# Tuning a nanobody against a bacterial single-stranded DNA-binding protein

The starting design is a nanobody modelled against one face of a bacterial single-stranded DNA-binding protein, a site made mostly of strands. All structures and binding effects here are computed, and none has been measured.

Target sequence: MNSVSLTGYLVANIESTEKGFVNFLLIAPRSASPGGTPRTDAIPCSCSGSEAAFAKAYLKKGSNIKVTGSIRVYGKEWCVNVNKISIGT

Starting nanobody: QVQLVESGGGLVQAGGSLRLSCAVSGRTSIFAATGWFRQAPGKEREFVATIIGLGGSTLYADSVKGRFTISRDTAKNMVFLQMNSLKIEDTALYYCAVLEYFFGYDNRDESNYDYWGQGTQVTVSS

Computed backbone of the complex, before any changes:
């Protein structure tokens, strides 16, 4: 099984490519760390097809979203290949 | 609509160093690869180096490994090729190029690259 579910927010607008991919960084908060410093992960995400169309229409800097998808890898580089985006608070 | 402009080419003695710059304008993807290719007179264009993705992973042709270093300045939207220990065989027209989405594409293969600069000439004299 290769399955990922994440919630977070965008700090920049999404990117559209001419190859039909939409890409963005999802900022996913972690639980509080020892010492109380808030931590986040910047999760690289990519989508195509109907989810790319959805992202172009609705996602902006500041959007809070849930994504589900799978991990895609090339060498040491990786992303979440997103197959569902849900907008939330 | 990515545009690429190479600079920093010139004449240099064998054993010397030169730094090429590639100014990237327009929007590029966080999953882009930026590569350097070169074409010597009478030869096919060949892969030199690439830097990919957010992590900045790099790959080099065997002929330049240990002598050339690819790097980038994301804030200035610039990619660089530091060329040390230059040889006469490094004489070529050097191109930068962008592969806009590297997942599933061999980033050493020039046919996968979407945008190209006009090239900058590097001439290594004895």
């Amino acid at each position: 099984m290769n399955s990922v579910s994440l919630t977070g927010y965008l700090v920049a607008n999404i990117e559209s490519t001419e190859k039909g991919f939409v890409n963005f960084l999802l900022i996913a908060p972690r639980s509080a760390s020892p010492g109380g410093t808030p931590r986040t992960d910047a999760i690289p995400c990519s989508c195509s097809g109907s989810e790319a169309a959805f992202a172009k229409a609705y996602l902006k800097k500041g959007s809070n979203i849930k994504v589900t998808g799978s991990i895609r890898v090339y060498g040491k580089e990786w992303c979440v290949n997103v197959n569902k985006i849900s907008i939330g608070t | 609509q990515v545009q690429l402009v190479e600079s920093g080419g010139g004449l240099v003695q064998a054993g010397g160093s030169l730094r090429l710059s590639c100014a990237v304008s327009g929007r590029t993807s966080i999953f882009a690869a930026t590569g350097w290719f070169r074409q010597a007179p009478g030869k096919e264009r060949e892969f030199v180096a690439t830097i990919i993705g957010l992590g900045g992973s790099t790959l080099y042709a065997d002929s330049v490994k240990g002598r050339f270093t690819i790097s980038r300045d994301t804030a200035k939207n610039m990619v660089f090729l530091q060329m040390n220990s230059l040889k006469i065989e490094d004489t070529a027209l050097y191109y930068c190029a962008v592969l806009e989405y590297f997942f599933g594409y061999d980033n050493r293969d020039e046919s996968n690259y979407d945008y190209w600069g006009q090239g900058t000439q590097v001439t290594v004299s004895s």

Numbering is sequential along each chain, not by an antibody scheme. CDR1 lies against target E15, N23 and L25, while CDR2 meets target P44, Y74 and E77. CDR3 spans target T17 to F21 and the R72 to C79 region. Mutated residues always belong to the nanobody, and the partners they contact belong to the target.

## Round 1

F31 in CDR1 packs against target N23, P44, C45, S46 and C79. What does F31L do?

Prediction: It is expected to enhance affinity and becomes the current lead. Leucine keeps only N23 and C79, and nanobody Y101 loses its hydrogen bond to S46. Fewer contacts do not explain a gain, though the smaller side chain may fit more easily.

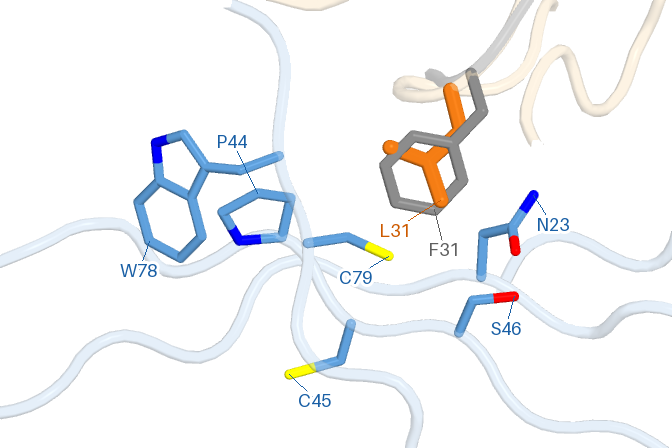
F31L near target N23, P44, S46 and C79, with the old side chain gray, the new one orange and target residues blue. Only one of the repeated predictions is pictured each time, with dashes for its possible hydrogen bonds; some don't hold up in repeat predictions, and the text doesn't count them.

## Round 2

G56 in CDR2 grazes target E77. How does G56F compare?

Prediction: It ranks worse, with no reliable pose. The loop may need glycine's flexibility or lack room for a ring.

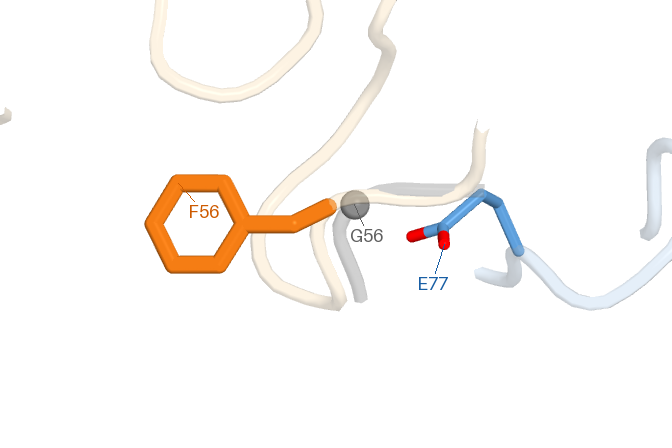
G56F beside target E77.

## Round 3

In the current lead, Y105 of CDR3 rests on target K19. What follows from Y105Q?

Prediction: The effect is negative, and the binding mode becomes uncertain. A flat ring probably supports lysine's hydrocarbon stem better than glutamine does.

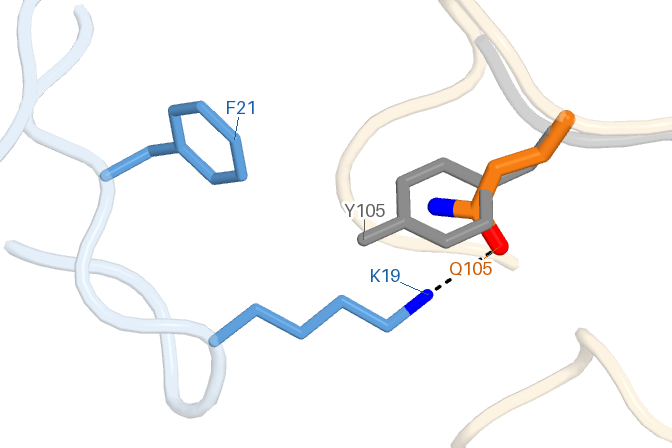
Y105Q with target K19 and F21.

## Round 4

S29 in CDR1 hydrogen-bonds to target E15 and N23, S57 in CDR2 bonds to E77, and Y105 rests on K19. What about S29N, S57N and Y105D together?

Prediction: The variant ranks far worse and cannot be placed confidently. Asparagine may misalign bonds suited to short serines, and the Y105 ring is lost again, but no single cause is isolated.

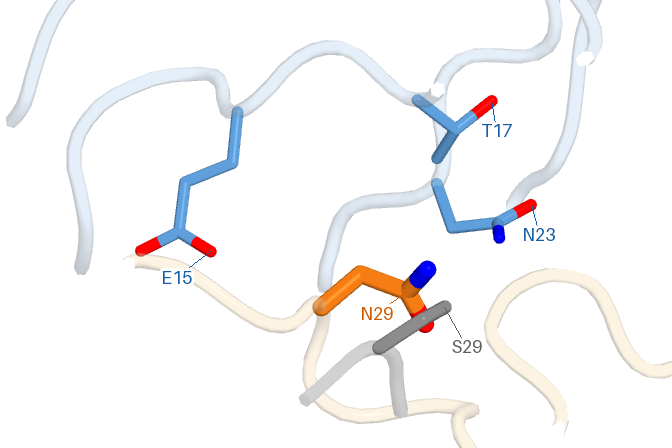
S29N near target E15, T17 and N23.

## Round 5

N107 in CDR3 packs against target Y74 and hydrogen-bonds to it. How does N107D fare?

Prediction: The effect is positive, and this becomes the current lead. Aspartate keeps both interactions and adds a backbone hydrogen bond with Y74, while nanobody L54 gains one with E77. A carboxylate of asparagine's size may be a better hydrogen-bond acceptor here.

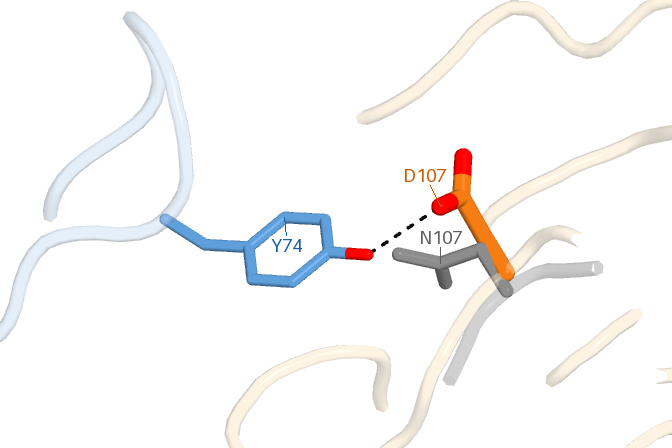
N107D beside target Y74.

## Round 6

F103 in CDR3 sits against target R72, V73, Y74, W78 and C79. What happens with F103L?

Prediction: It is expected to reduce affinity greatly, and no dependable pose emerges. Leucine is hydrophobic too, but probably cannot cover this broad patch.

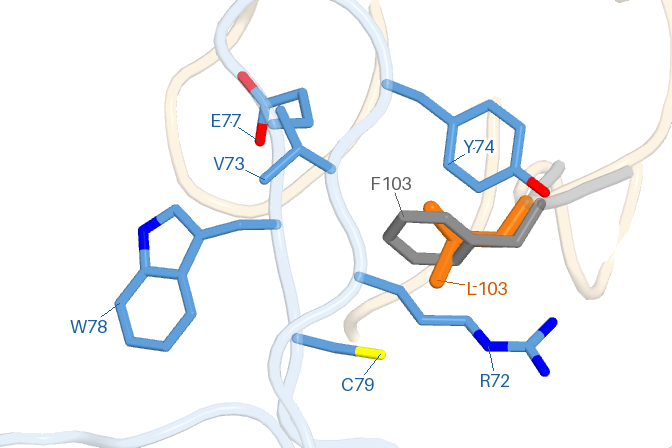
F103L against target R72 to Y74 and E77 to C79.

## Round 7

In CDR1, R27 brushes target I14 and E15, and T28 brushes E15. Y101 in CDR3 packs on F21 and hydrogen-bonds to R72. How do R27Y, T28V and Y101M rank?

Prediction: Together they rank better and form the current lead. Y27 packs against E15 and S16, V28 has no persistent partner, and M101 keeps F21 without the R72 bond. Nanobody S29 and I30 lose their hold on E15, while I30 gains N23. New packing may outweigh the lost bonds, but the credit cannot be divided.

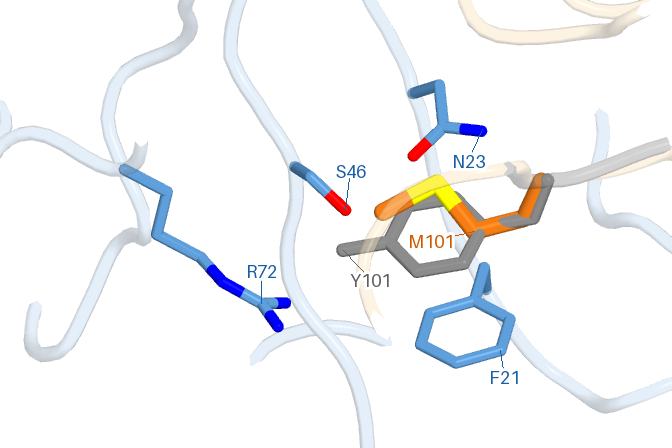
Y101M among target F21, N23, S46 and R72.

## Round 8

S29 now bonds to target N23, S57 to E77, and E100 in CDR3 to the E18 backbone while packing on T17 and E18. What do S29Y, S57N and E100G do?

Prediction: They are expected to be very harmful, leaving the pose unresolved. Glycine removes a contacting side chain and both serines give way to larger residues, so several anchors may fail together.

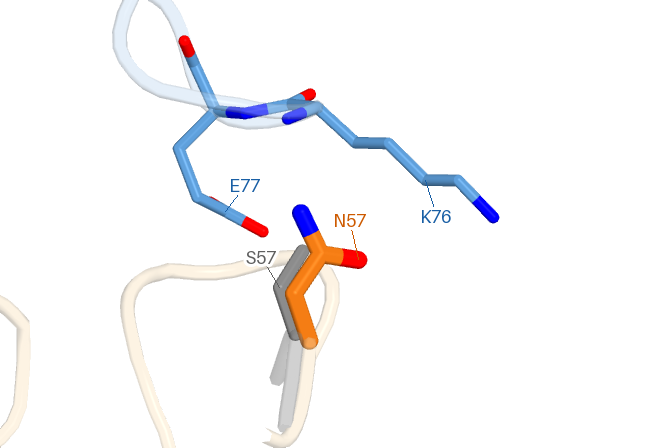
S57N near target K76 and E77, overlaid on the earlier design's pose.

## Round 9

S29 and E100 have those same partners, and G55 in CDR2 makes a backbone hydrogen bond with target E77. What comes of S29K, G55L and E100D?

Prediction: The set is expected to enhance affinity and becomes the current lead. K29 trades N23 for packing on E15 and a bond to the S16 backbone. L55 keeps the backbone bond and adds packing on K76 and E77. D100 retains glutamate's contacts, although its charge lies close to that of E18. Nanobody I30 regains E15, and G56 gains a backbone bond with E77. Lysine beside an acid and extra leucine packing could both contribute.

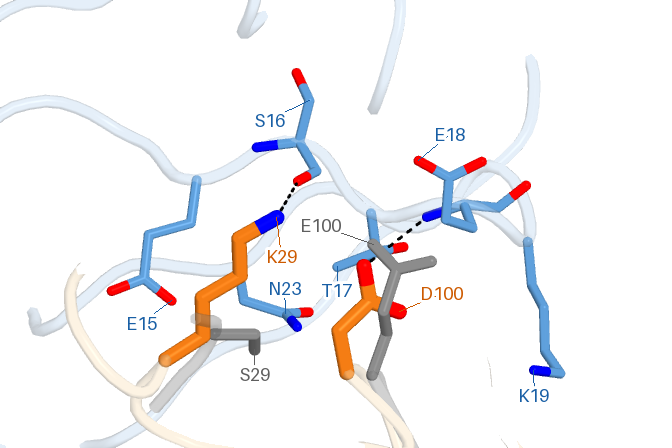
E100D and S29K along target E15 to K19 and N23.

## Round 10

I30 in CDR1 packs on target E15, N23, F24 and L25. S57 bonds to E77, and F103 covers its patch, now including E77. How do I30D, S57T and F103Y fare?

Prediction: They rank far worse, with no trustworthy placement. Aspartate brings charge to a partly hydrophobic spot beside E15, while the added methyl and hydroxyl groups may crowd their sites. Any could be responsible.

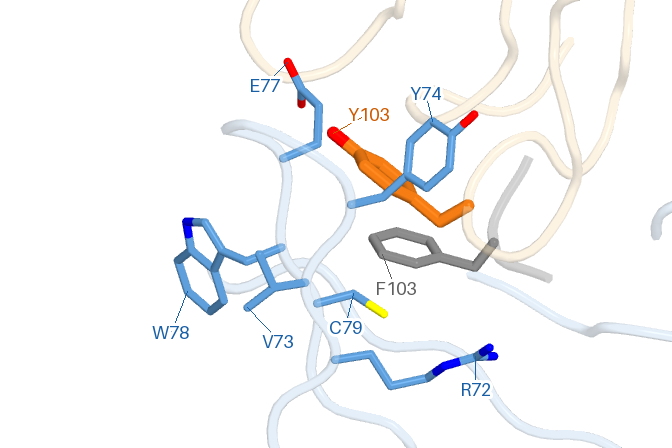
F103Y near target R72, Y74 and C79, overlaid on the earlier design's pose.

## Round 11

F103 lies across target R72 to Y74 and E77 to C79. What does F103S do alone?

Prediction: The effect is strongly negative, and the model finds no convincing pose. Small, polar serine presumably leaves the patch unfilled.

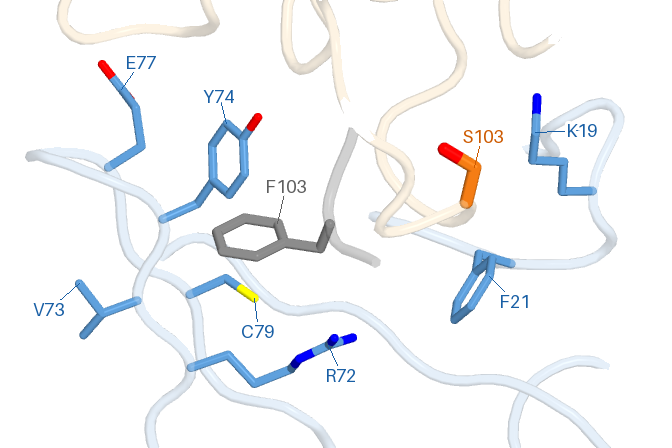
F103S near target R72, Y74 and C79, overlaid on the earlier design's pose.

## Round 12

L55 packs on target K76 and E77, M101 on T17 and F21, and D107 bonds to Y74. What about L55G, M101W and D107R?

Prediction: Affinity is expected to fall sharply, and the pose is uncertain. Lost packing, added bulk and a reversed charge are all plausible causes.

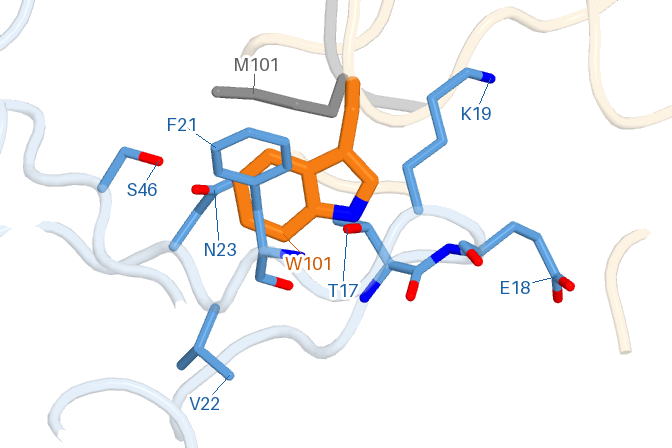
M101W near target T17, F21 and N23, overlaid on the earlier design's pose.

## Round 13

L54 in CDR2 touches target P44 and makes a backbone bond with E77. D100 lies on T17 and E18, and M101 on T17 and F21. How do L54M, D100R and M101W compare?

Prediction: The trio ranks far worse despite attractive contacts. M54 adds L25, R100 forms a salt bridge with E18, and W101 packs on F21 and S46 and bonds to N23 and S46. However, positions 100 and 101 lose T17, nanobody D107 stops packing on Y74, and nanobody D114 sits near the like charge of E18. The larger residues may displace CDR3, though the contacts explain the drop only partly.

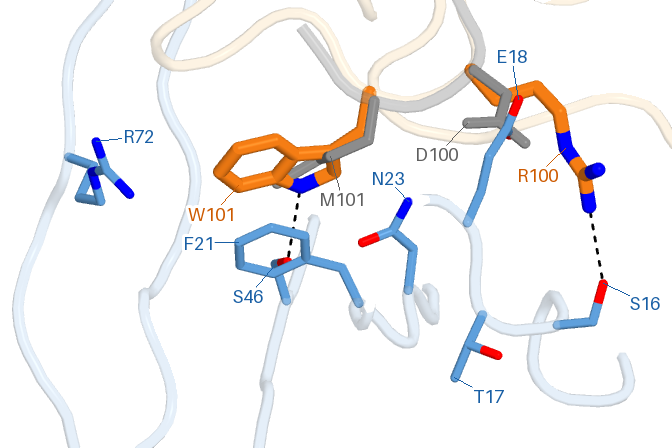
D100R and M101W near target T17, E18, F21, N23 and S46.

## Round 14

Y27 now only grazes target E15, K29 contacts E15 and S16, and F103 fills its usual patch. What follows from Y27K, K29H and F103I?

Prediction: The combination is expected to be very harmful and yields no reliable pose. Losing the F103 ring fits earlier rounds, but the CDR1 mutations may also matter.

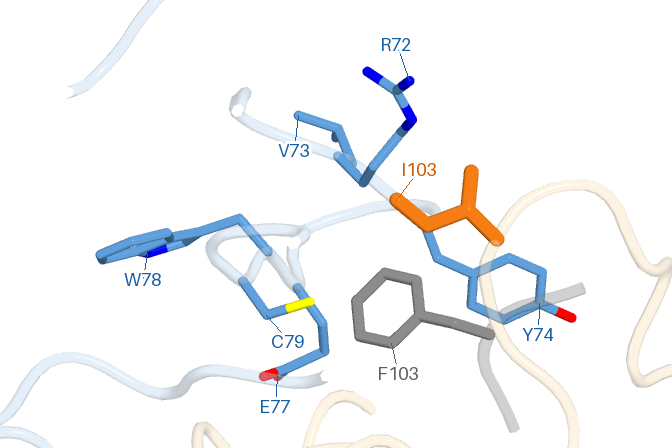
F103I against target R72 to Y74 and E77 to C79.

## Round 15

Y27 makes only light contact with target E15. What happens when Y27R restores the starting residue?

Prediction: It ranks far worse, and placement becomes doubtful. So faint a contact does not explain this. Tyrosine may support CDR1's shape, or arginine may sit poorly near the newer nanobody K29.

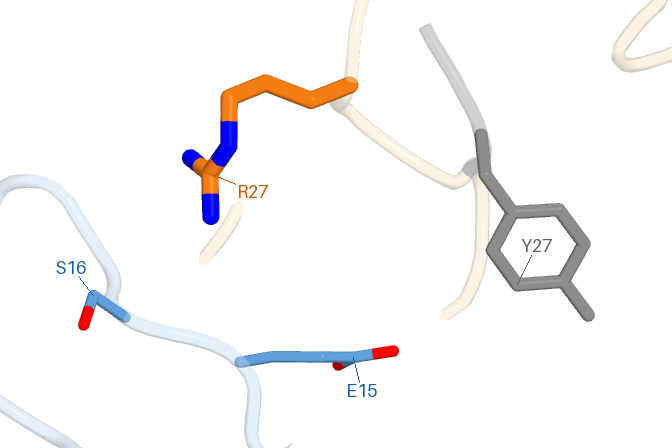
Y27R near target E15 and S16, overlaid on the earlier design's pose.

## Round 16

L31 packs on target N23 and C79, S57 bonds to E77, and Y115 in CDR3 packs on and bonds to E18. How do L31G, S57F and Y115R fare?

Prediction: The effect is strongly negative, with no settled pose. Glycine gives up packing and phenylalanine lacks serine's hydroxyl, which may outweigh any attraction between arginine and E18.

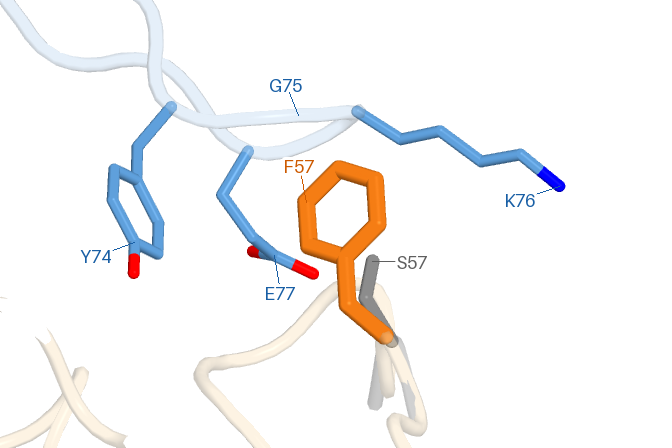
S57F near target Y74 to E77, overlaid on the earlier design's pose.

## Round 17

L54 packs on target P44 and makes a backbone bond with E77. What does L54A do?

Prediction: It is expected to reduce affinity. The backbone bond survives but the P44 contact disappears, suggesting that leucine's reach matters.

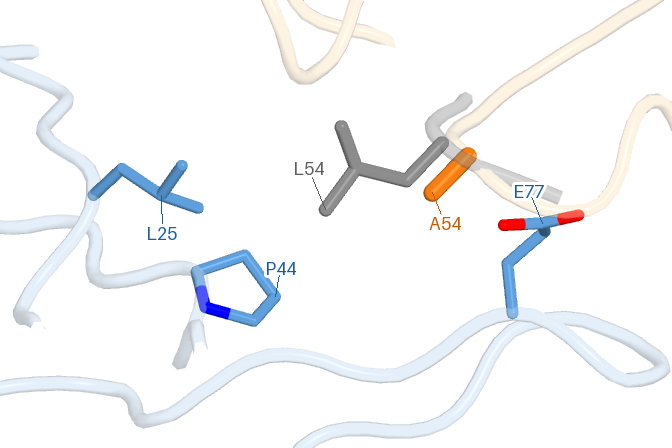
L54A with target L25, P44 and E77.

## Round 18

Y115 rests on target E18 and hydrogen-bonds to it. How does Y115M compare?

Prediction: It ranks worse. Methionine only skims E18, probably because it offers neither the ring nor the hydroxyl.

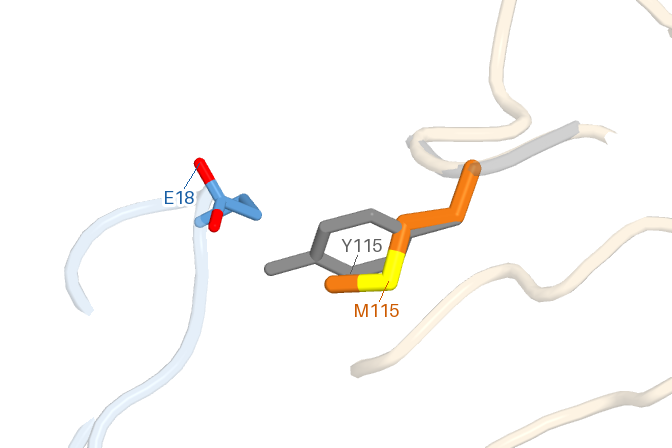
Y115M beside target E18.

## Round 19

F103 still covers target R72 to Y74 and E77 to C79. What does F103L do in the current lead?

Prediction: It is expected to be harmful, though less so than in round 6. A pose forms, but leucine reaches only Y74 and C79, supporting the idea that this patch needs a broad ring.

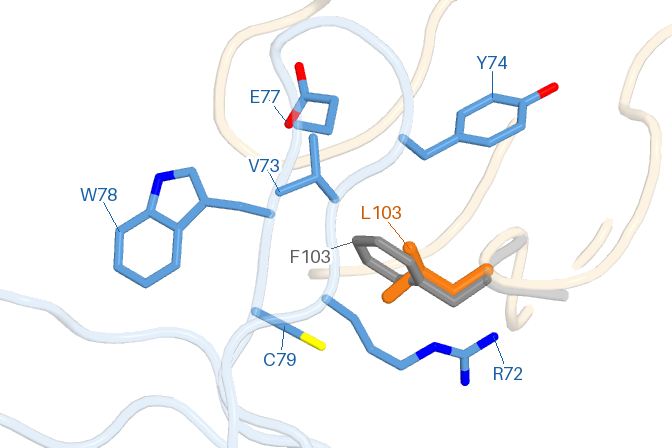
F103L against target R72 to Y74 and E77 to C79.

## The final design

The best design comes from round 9 and carries R27Y, T28V, S29K, F31L, G55L, E100D, Y101M and N107D. It ranks far better than the start, with a confidently predicted interface.

Final nanobody: QVQLVESGGGLVQAGGSLRLSCAVSGYVKILAATGWFRQAPGKEREFVATIIGLLGSTLYADSVKGRFTISRDTAKNMVFLQMNSLKIEDTALYYCAVLDMFFGYDDRDESNYDYWGQGTQVTVSS

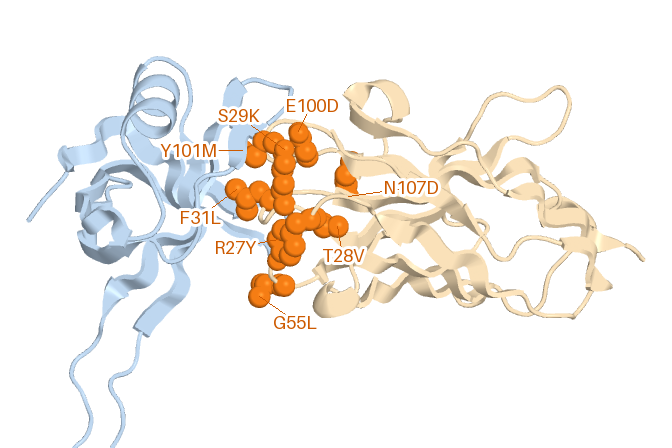
The final complex, with the target pale blue, the nanobody pale orange and changed side chains as orange spheres.

## What this target wants

The predictions favor phenylalanine at nanobody position 103, covering target R72 to Y74 and E77 to C79, with D107 bonding to target Y74. In CDR2, they favor leucine at 54 to reach target P44 and glycine at 56, within a run of backbone bonds to target E77. Every variant replacing S57 ranks far worse, though always with other mutations present.

Tyrosines are preferred at 105 and 115, against target K19 and E18, and at 27 for less clear reasons. Leucine beats phenylalanine at 31. Nanobody K29, L55, D100 and M101 suit the modelled site, but have support only in combinations.

The predictions argue against shrinking the hydrophobic anchors at 54 and 103, adding a ring at 56, or assuming that an extra salt bridge or more contacts will improve a design.